# Binding a ferredoxin with a helical minibinder

Target, a 4Fe-4S ferredoxin from Desulforapulum autotrophicum: MQERRKLPTGVRGGGRSVNTMQKKLEIDLSECVLCDICVELCPHVFRKNDANYIELVESDSYPEEDINDIIRSCRGHCIEWIEET

Starting binder, 94 residues: GNKEKVKKVKKFFVKIIKVFKEKGVDKKIIKIAIKLFKNFLEDPNAEENADVYKRLAKKLAKRALPDEEAEEVEKEEVDDEEAEEEAEEILKEQ

Co-folded model of the target and the binder:
Amino acid sequence: MQERRKLPTGVRGGGRSVNTMQKKLEIDLSECVLCDICVELCPHVFRKNDANYIELVESDSYPEEDINDIIRSCRGHCIEWIEET
Amino acid sequence: GNKEKVKKVKKFFVKIIKVFKEKGVDKKIIKIAIKLFKNFLEDPNAEENADVYKRLAKKLAKRALPDEEAEEVEKEEVDDEEAEEEAEEILKEQ
């Protein structure tokens, strides 16, 4: 039986998090209003494809602060971080 | 406090949209700026998110303008009356 995970990140020492969870970015295109704000402001992360929909650009690293700003301003709330298993 | 932040962000958006139009910035970019500004004006959490919208507006200005002009836009503000009039006009354009 898996108990609820305690927050091992209570460790403080300025070290990197010992949390091994990874996260990835997902777009729910059904919620997207196609305003193109994300494409214009973060072209390294978001682009329009040949079908005129938003898709993610593959990258070694994502600028989390910029992406979080995009998420908070997105009218459709169509972009989110999800946990990878 | 937070109402002052909202007022400053409103002034900043009005300024950058005005400069974009004066400089002949691509109409696509001007439309993006207006959409972002409308999102800000309509955000029920605009006071909490004011810094978010300001950062995004700065980022847009840096993409649309030469570096020197983008930096100058941050230093100049329209007056309070102009900002309110332009914000109302932008909302009416729906």

The site combines hydrophobic target residues I37, L41 and I70 with acidic D36, E40, D66 and D69, alongside target C35, R72, S73 and R75. Binder helices 2 and 3 lie against it.

Every verdict on binding comes from a predicted interface, so structures and outcomes alike are computed, not measured. Each step makes swaps in the parent, the best design so far. Residues belong to the binder unless marked as the target's.

## Contacts around target C35, E40 and D69

Q: Step 1 swaps I to K at position 29 and K to M at 35, helix 2 residues resting on target E40 and C35 respectively. In which direction does this push predicted binding?

A: Upward, and this becomes the parent. K29 adds a salt bridge to target E40, M35 stays against target C35, and E42 pairs with target R75. Lysine plausibly suits an acidic neighbour better than isoleucine, though neither swap is tested alone.

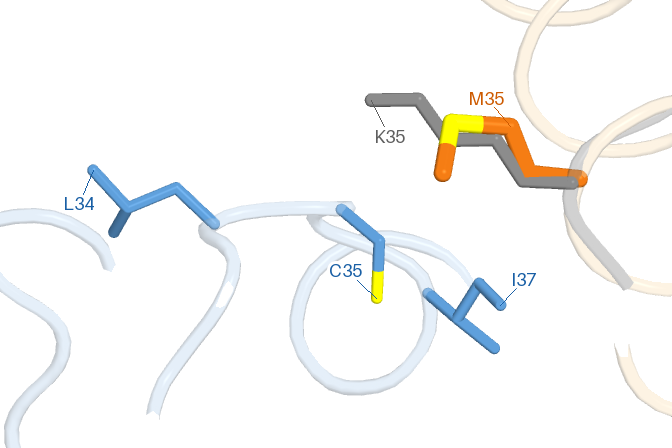
K to M at position 35 near target L34, C35 and I37, with the old side chain gray, the new orange and target residues blue. In every panel, a dashed line is a polar contact in that particular model; the text goes by what most predictions agree on, which may be fewer bonds.

Q: Step 2 swaps K to S at position 28, K to R at 31, V to A at 52 and E to Q at 93. K28 pairs with target D36, V52 touches target D69 and R72, and the others have no lasting contact. What happens to the modelled interaction?

A: It tightens, and all four carry forward. A52 keeps both neighbours and N49 settles against target R72, while position 28 loses its salt bridge. Alanine may let helix 3 sit closer, but the credit is shared.

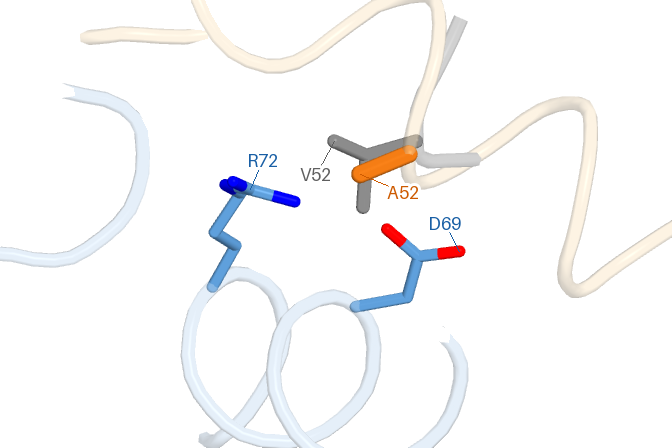
V to A at position 52, beside target D69 and R72.

Q: Step 3 swaps D to P at position 26, I to V at 32, Y to A at 53 and R to L at 63. D26 is off the interface, I32 touches target D36, I37 and E40, Y53 meets target S73, and R63 bonds to target E40. Is predicted binding increased, decreased or unchanged?

A: Decreased, greatly. V32 keeps its neighbours, but A52 and A53 are left without target contact. L63 touches target L41 and cannot replace arginine's hydrogen bond and salt bridge. Helix 3 probably loosens in both places.

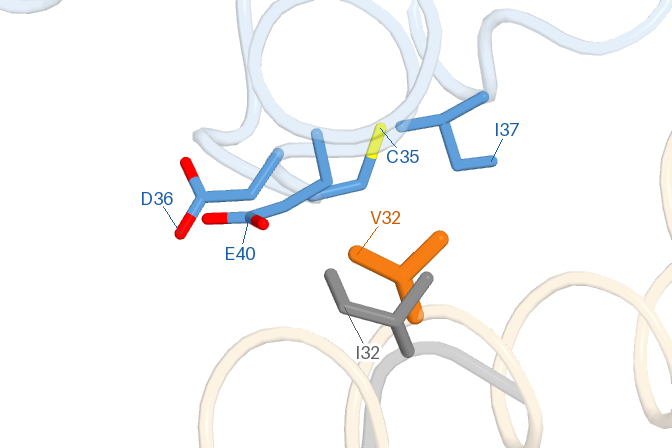
I to V at position 32, near target D36, I37 and E40.

Q: Step 4 swaps Y to F at position 53, R to F at 55, K to S at 59 and L to E at 60. Y53 meets target S73, R55 pairs with target E65 and D69, K59 pairs with target D66, and K59 and L60 cover target L41. Is it true that predicted binding is unaffected?

A: No, it plunges, and no reliable binding arrangement emerges. Removing two positive charges and adding a negative one likely suits this acidic patch poorly.

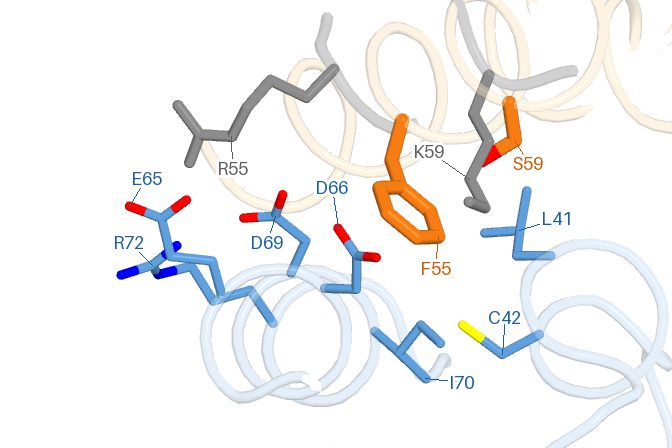
R to F at position 55 and K to S at 59, with target E65, D66 and D69.

## Helix 2 and its neighbours

Q: Step 5 swaps I to T at position 32, N to R at 39, D to P at 43 and R to Y at 63. I32 and R63 both contact target E40, N39 hydrogen-bonds to target S73 and R75, and D43 grazes target R72. Which way does predicted binding move?

A: Sharply downward. R39 keeps the bond to target S73 but brings positive charge beside target R75, a likely repulsion. Y63 lies on target L41 and P43 without bonding to target E40.

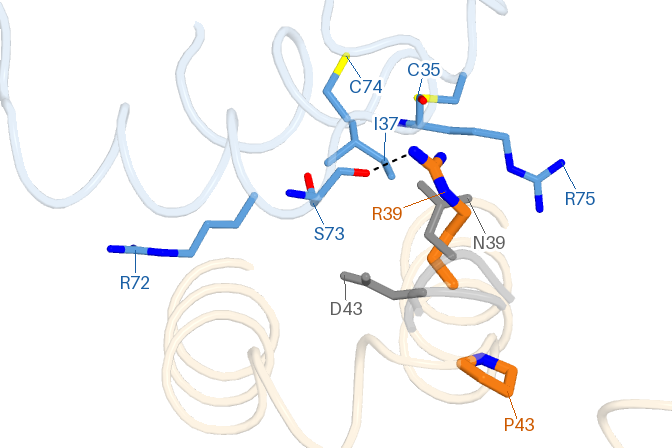
N to R at position 39 and D to P at 43, near target R72, S73 and R75.

Q: Step 6 swaps I to F at position 32, K to R at 38, A to K at 52 and Y to L at 53. I32 sits on target I37 and its acidic neighbours, K38 brushes target R75, and A52 and Y53 cover target D69, R72 and S73. What does this do to the modelled interaction?

A: It loosens drastically, leaving no dependable placement. Larger side chains at 32 and 52 may crowd the interface.

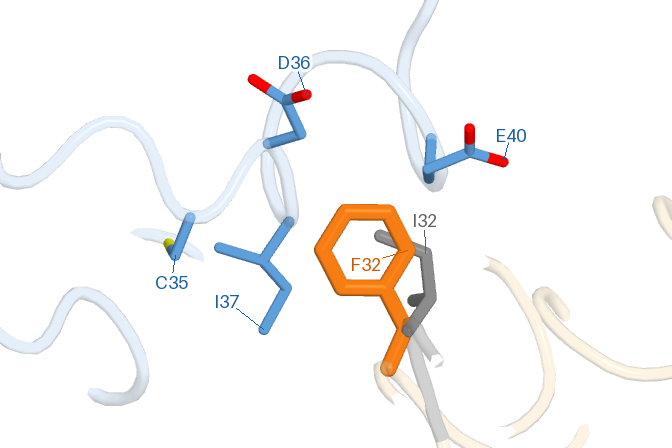
I to F at position 32, by target D36, I37 and E40.

Q: Step 7 swaps K to R at position 29, I to K at 32, A to R at 52 and K to V at 59. K29 and I32 contact target E40, A52 touches target D69 and R72, and K59 pairs with target D66. How would you classify the predicted effect?

A: A large decrease. R29 and K32 both pair with target E40, and R52 hydrogen-bonds to target S73. However, contacts with target I37 at 32, D66 at 59 and I70 at 56 disappear. New polar bonds apparently cannot make up for these losses.

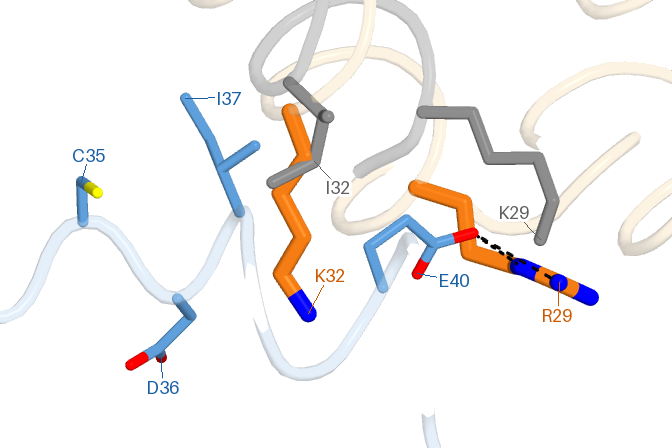
I to K at position 32 and K to R at 29, near target I37 and E40.

Q: Step 8 swaps L to F at position 36, R to M at 55, K to I at 59 and R to I at 63. L36 leans on target I37, and the other three form salt bridges to target acids. Is predicted binding left as it was?

A: No, it falls steeply, with no trustworthy pose. Helix 3 loses three positive charges that probably help position it, and phenylalanine may also be too bulky.

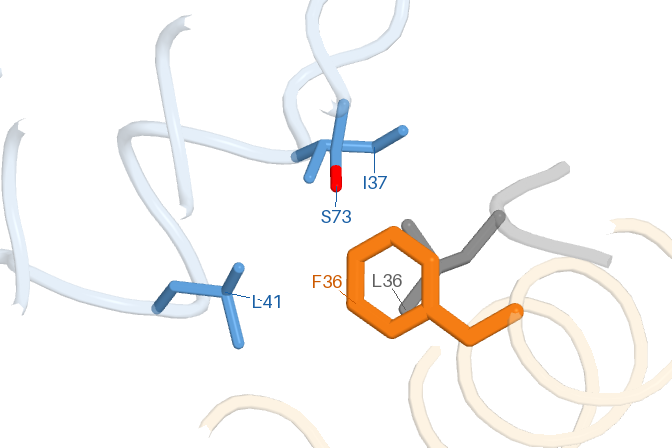
L to F at position 36, with target I37, L41 and S73.

## Helix 3 and the surrounding contacts

Q: Step 9 swaps A to Y at position 52, Y to T at 53, R to L at 55 and L to R at 56. The first three touch target D69, R72 and S73 between them, and L56 nestles among target L41, D69 and I70. Where does predicted binding go?

A: Far downward, and the binder's position becomes uncertain. Arginine likely fits badly between two hydrophobic target residues, while leucine at 55 cannot form salt bridges.

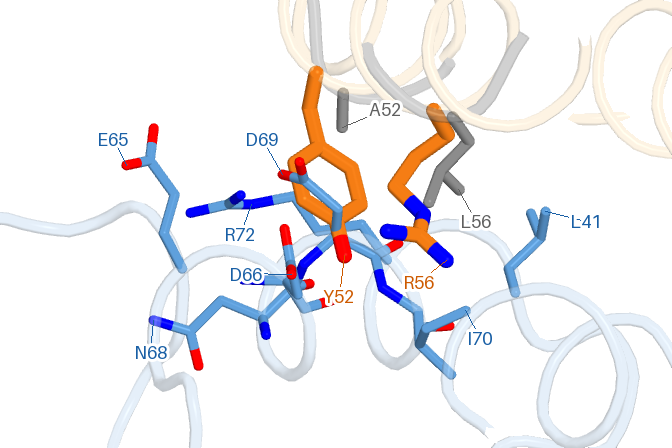
L to R at position 56 and A to Y at 52, laid onto the parent's pose near target L41, D69, I70 and R72.

Q: Step 10 swaps I to T at position 32, L to M at 41, Y to A at 53 and R to M at 63. I32 and R63 contact target E40, Y53 meets target S73, and binder L41 has no regular target partner. What becomes of the modelled interaction?

A: It loosens. T32 retains target I37 and E40 but not D36, A53 reaches nothing, and M63 merely rests on target L41. The losses at 53 and 63 echo step 3 and may explain the decline.

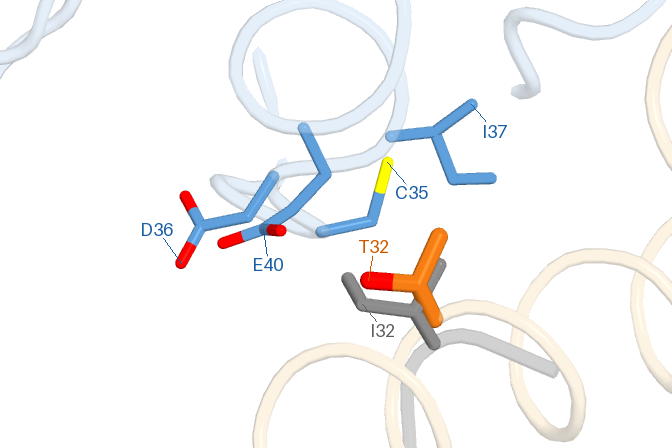
I to T at position 32, beside target D36, I37 and E40.

Q: Step 11 swaps A to K at position 52, L to M at 56, K to Y at 59 and R to H at 63. These line helix 3, touching target R72, I70, D66 and E40 respectively. Is predicted binding increased, decreased or unchanged?

A: Much decreased, and the binder docks differently. K52 now pairs with target E40, M56 meets target I37, Y59 reaches target C35, and H63 lies on target S73 and R75. The altered face presumably no longer matches its original patch.

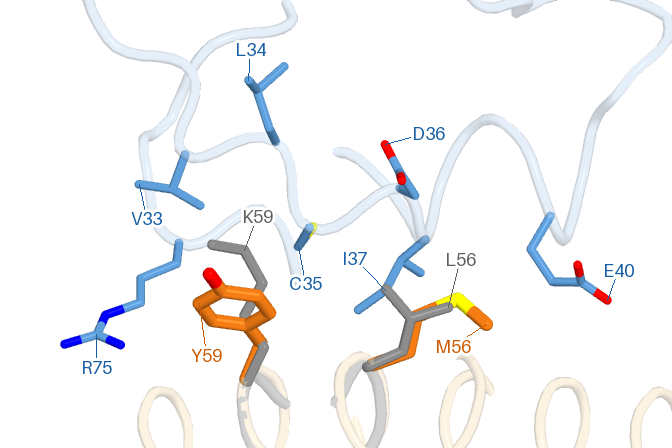
L to M at position 56 and K to Y at 59, with the old binder laid onto the new pose near target C35, I37 and E40.

Q: Step 12 swaps K to Q at position 29, K to R at 38, E to D at 42 and L to E at 56. K29 pairs with target E40, K38 skims target R75, E42 pairs with that arginine, and L56 touches target L41, D69 and I70. Does predicted binding hold steady?

A: No, it drops heavily, with no convincing pose. E56 would put an acid beside target D69 and against hydrophobic surface, a likely double penalty.

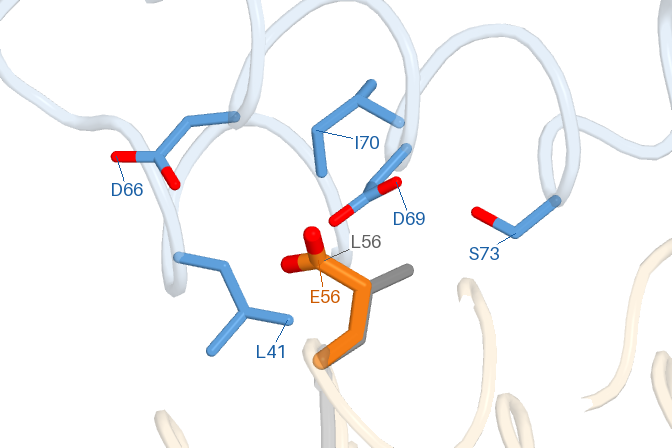
L to E at position 56, laid onto the parent's pose by target L41, D69 and I70.

Q: Step 13 swaps E to D at position 42, Y to D at 53, R to F at 55 and R to N at 63. Their current partners include target R75, S73, D69 and E40 respectively. In which direction is binding predicted to shift?

A: Strongly downward. D53 pairs with target R72 and N63 keeps the backbone bond to target E40, but the salt bridges at 42, 55 and 63 vanish. A52 loses its contacts and L56 leaves target I70, suggesting that helix 3 sits less well.

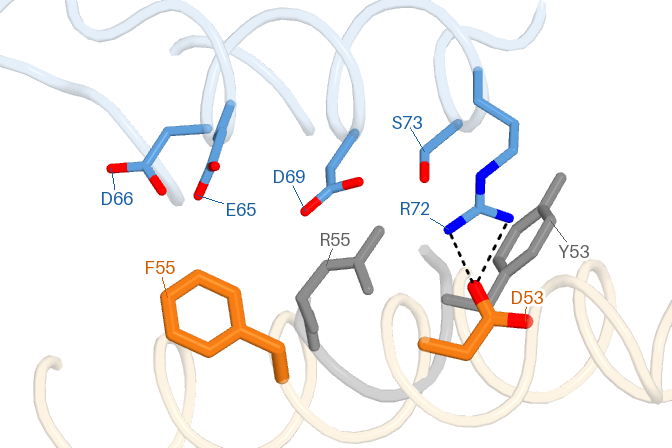
R to F at position 55 and Y to D at 53, near target D66, D69, R72 and S73.

## The patch around target I37, L41 and I70

Q: Step 14 swaps K to R at position 29, M to F at 35, L to I at 56 and K to V at 59. K29 pairs with target E40, M35 grazes target C35 and I37, L56 reaches target I70, and K59 pairs with target D66. How does the modelled interaction respond?

A: It loosens greatly. R29 keeps its salt bridge and F35 rests on target C35, but I56 misses target I70 and V59 loses target D66. Hydrophobic character alone seems insufficient without the matching shape and charge.

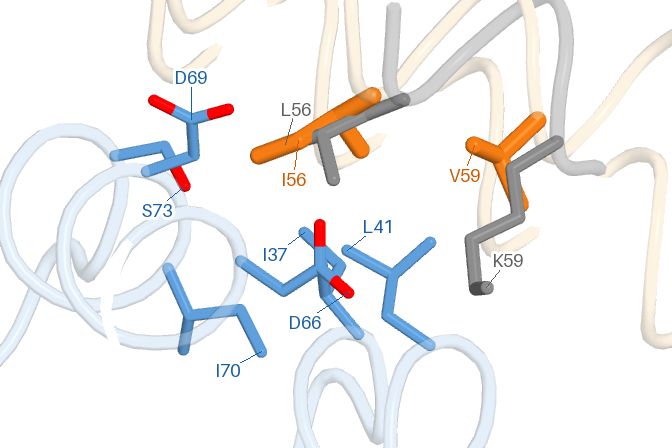
L to I at position 56 and K to V at 59, with target L41, D66 and I70.

Q: Step 15 swaps N to D at position 49, A to P at 52, R to L at 55 and K to R at 59. N49 and A52 touch target R72, R55 pairs with target E65 and D69, and K59 with target D66. How would you classify the predicted change?

A: A steep decrease. D49 pairs with target R72 and R59 keeps target D66, yet L55 hardly reaches target D69. The lost charge, or proline distorting helix 3, could be responsible.

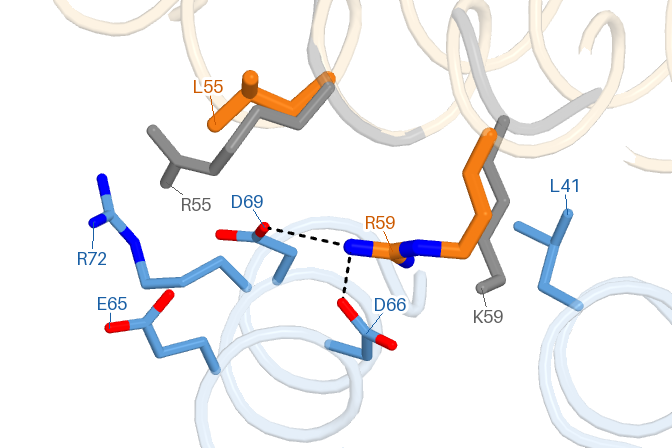
K to R at position 59 and R to L at 55, beside target E65, D66 and D69.

Q: Step 16 swaps I to V at position 32, over target D36, I37 and E40, and L to F at 56, among target L41, D69 and I70. Is it true that predicted binding is unaffected?

A: No, it falls far, and no firm placement is found. The ring may overfill leucine's space, though valine's part cannot be separated.

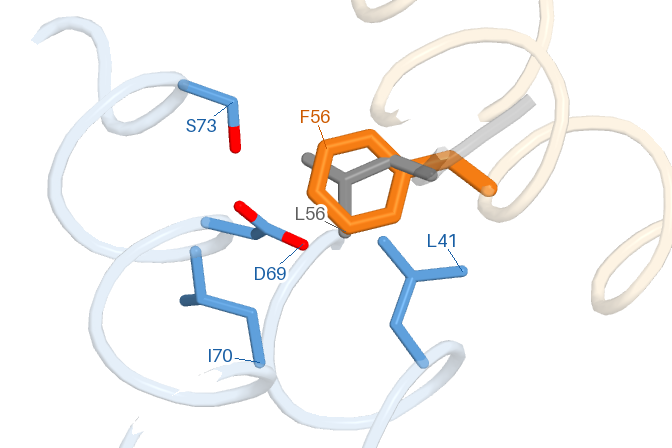
L to F at position 56, among target L41, D69 and I70.

Q: Step 17 swaps L to N at position 36, against target I37, and L to I at 56, against target L41, D69 and I70. Which way is predicted binding pushed?

A: Steeply downward. N36 trades target I37 for a hydrogen bond to target S73, Y53 loses that serine, and I56 again misses target I70. Both leucines probably supply packing that their replacements lack.

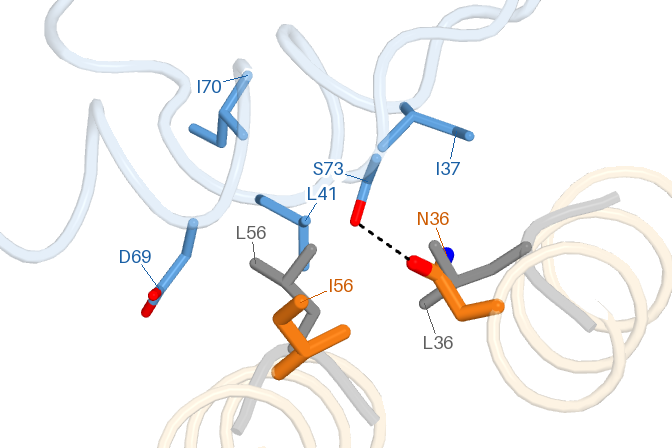
L to I at position 56 and L to N at 36, near target I37, I70 and S73.

Q: Step 18 swaps K to S at position 3, I to T at 32, F to L at 37 and A to G at 57. Only I32 consistently touches the target, at D36, I37 and E40. What does this do to the modelled interaction?

A: It tightens, giving a new parent. T32 only skims the target, while R31 bonds to the backbone of target L34, M35 rests on target I37, and D43 meets target R75. K29 and E42 give up contacts. Helix 2 may have resettled, but the contacts do not clearly explain the gain, and T32 also appears in two weaker designs.

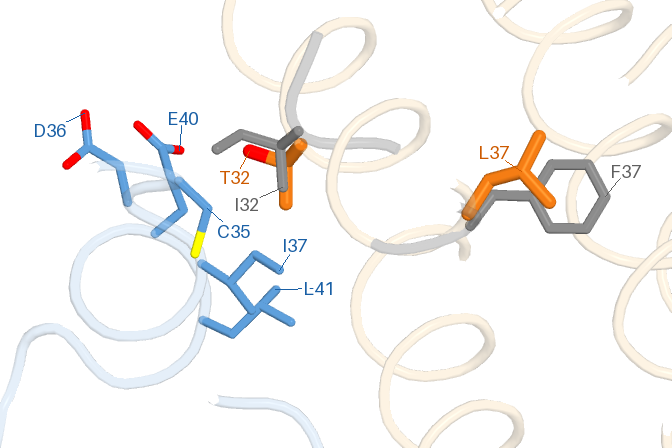
I to T at position 32 and F to L at 37, with target I37, E40 and L41.

## Contacts around target R72, S73 and R75

Q: Step 19 swaps E to Q at position 42, A to L at 52, Y to W at 53 and L to S at 60. E42 brushes target R75, A52 touches target D69 and R72, Y53 meets target S73, and L60 covers target L41. Is predicted binding increased, decreased or unchanged?

A: Decreased, by a wide margin. L52 and W53 keep their partners, but S60 scarcely reaches target L41 and D43 loses target R75. Added bulk at 52 and 53, with less cover at 60, may tilt the binder.

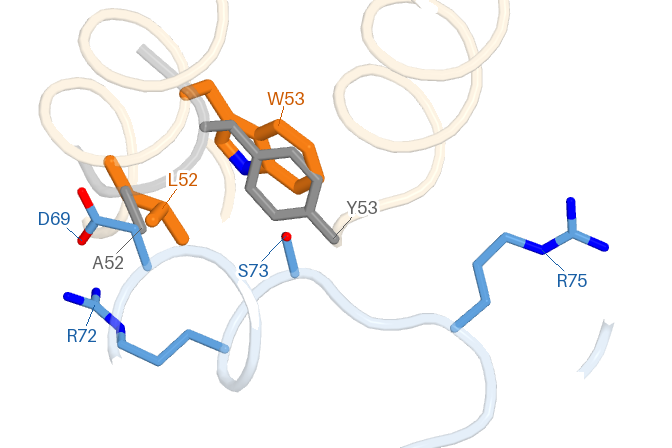
A to L at position 52 and Y to W at 53, near target D69, R72 and S73.

## What this target wants

The best design comes from step 18 and carries the swaps of steps 1, 2 and 18. It is predicted to bind far better than the start, with a confidently modelled interface.

Final binder: GNSEKVKKVKKFFVKIIKVFKEKGVDKSKIRTAIMLLKNFLEDPNAEENADAYKRLGKKLAKRALPDEEAEEVEKEEVDDEEAEEEAEEILKQQ

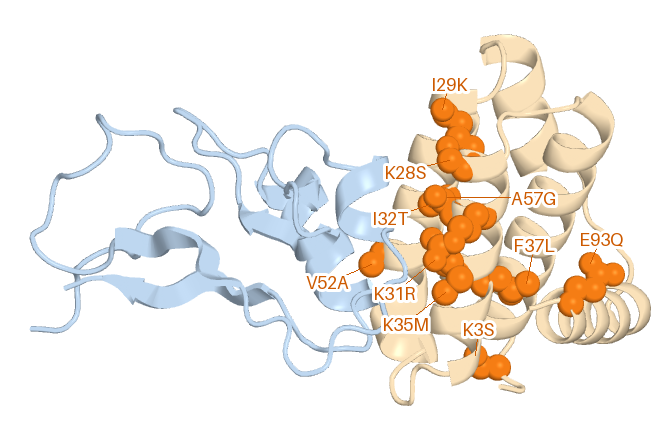
The final complex, with the target pale blue, the binder pale orange and side chains that differ from the start as orange spheres.

Swaps always come in groups, so preferences at single positions are inferences. The predictions favor a hydrophobic centre: M35 and L36 on target I37, L56 between target L41 and I70, and L60 on target L41. Beside it they favor small A52 against target D69 and R72, and Y53 on target S73.

Around that centre, they favor positive R31, R55, K59 and R63 facing target D36, D69, D66 and E40 respectively. Neutral N39 bonds to the backbone of target S73, and acidic D43 pairs with target R75.

They disfavor bulk or proline at 52, positive charge at 39, and removing the positive charges along helix 3. Every design replacing Y53 or L56 is predicted to bind worse, even with similar side chains, and new salt bridges do not rescue designs that lose the central packing.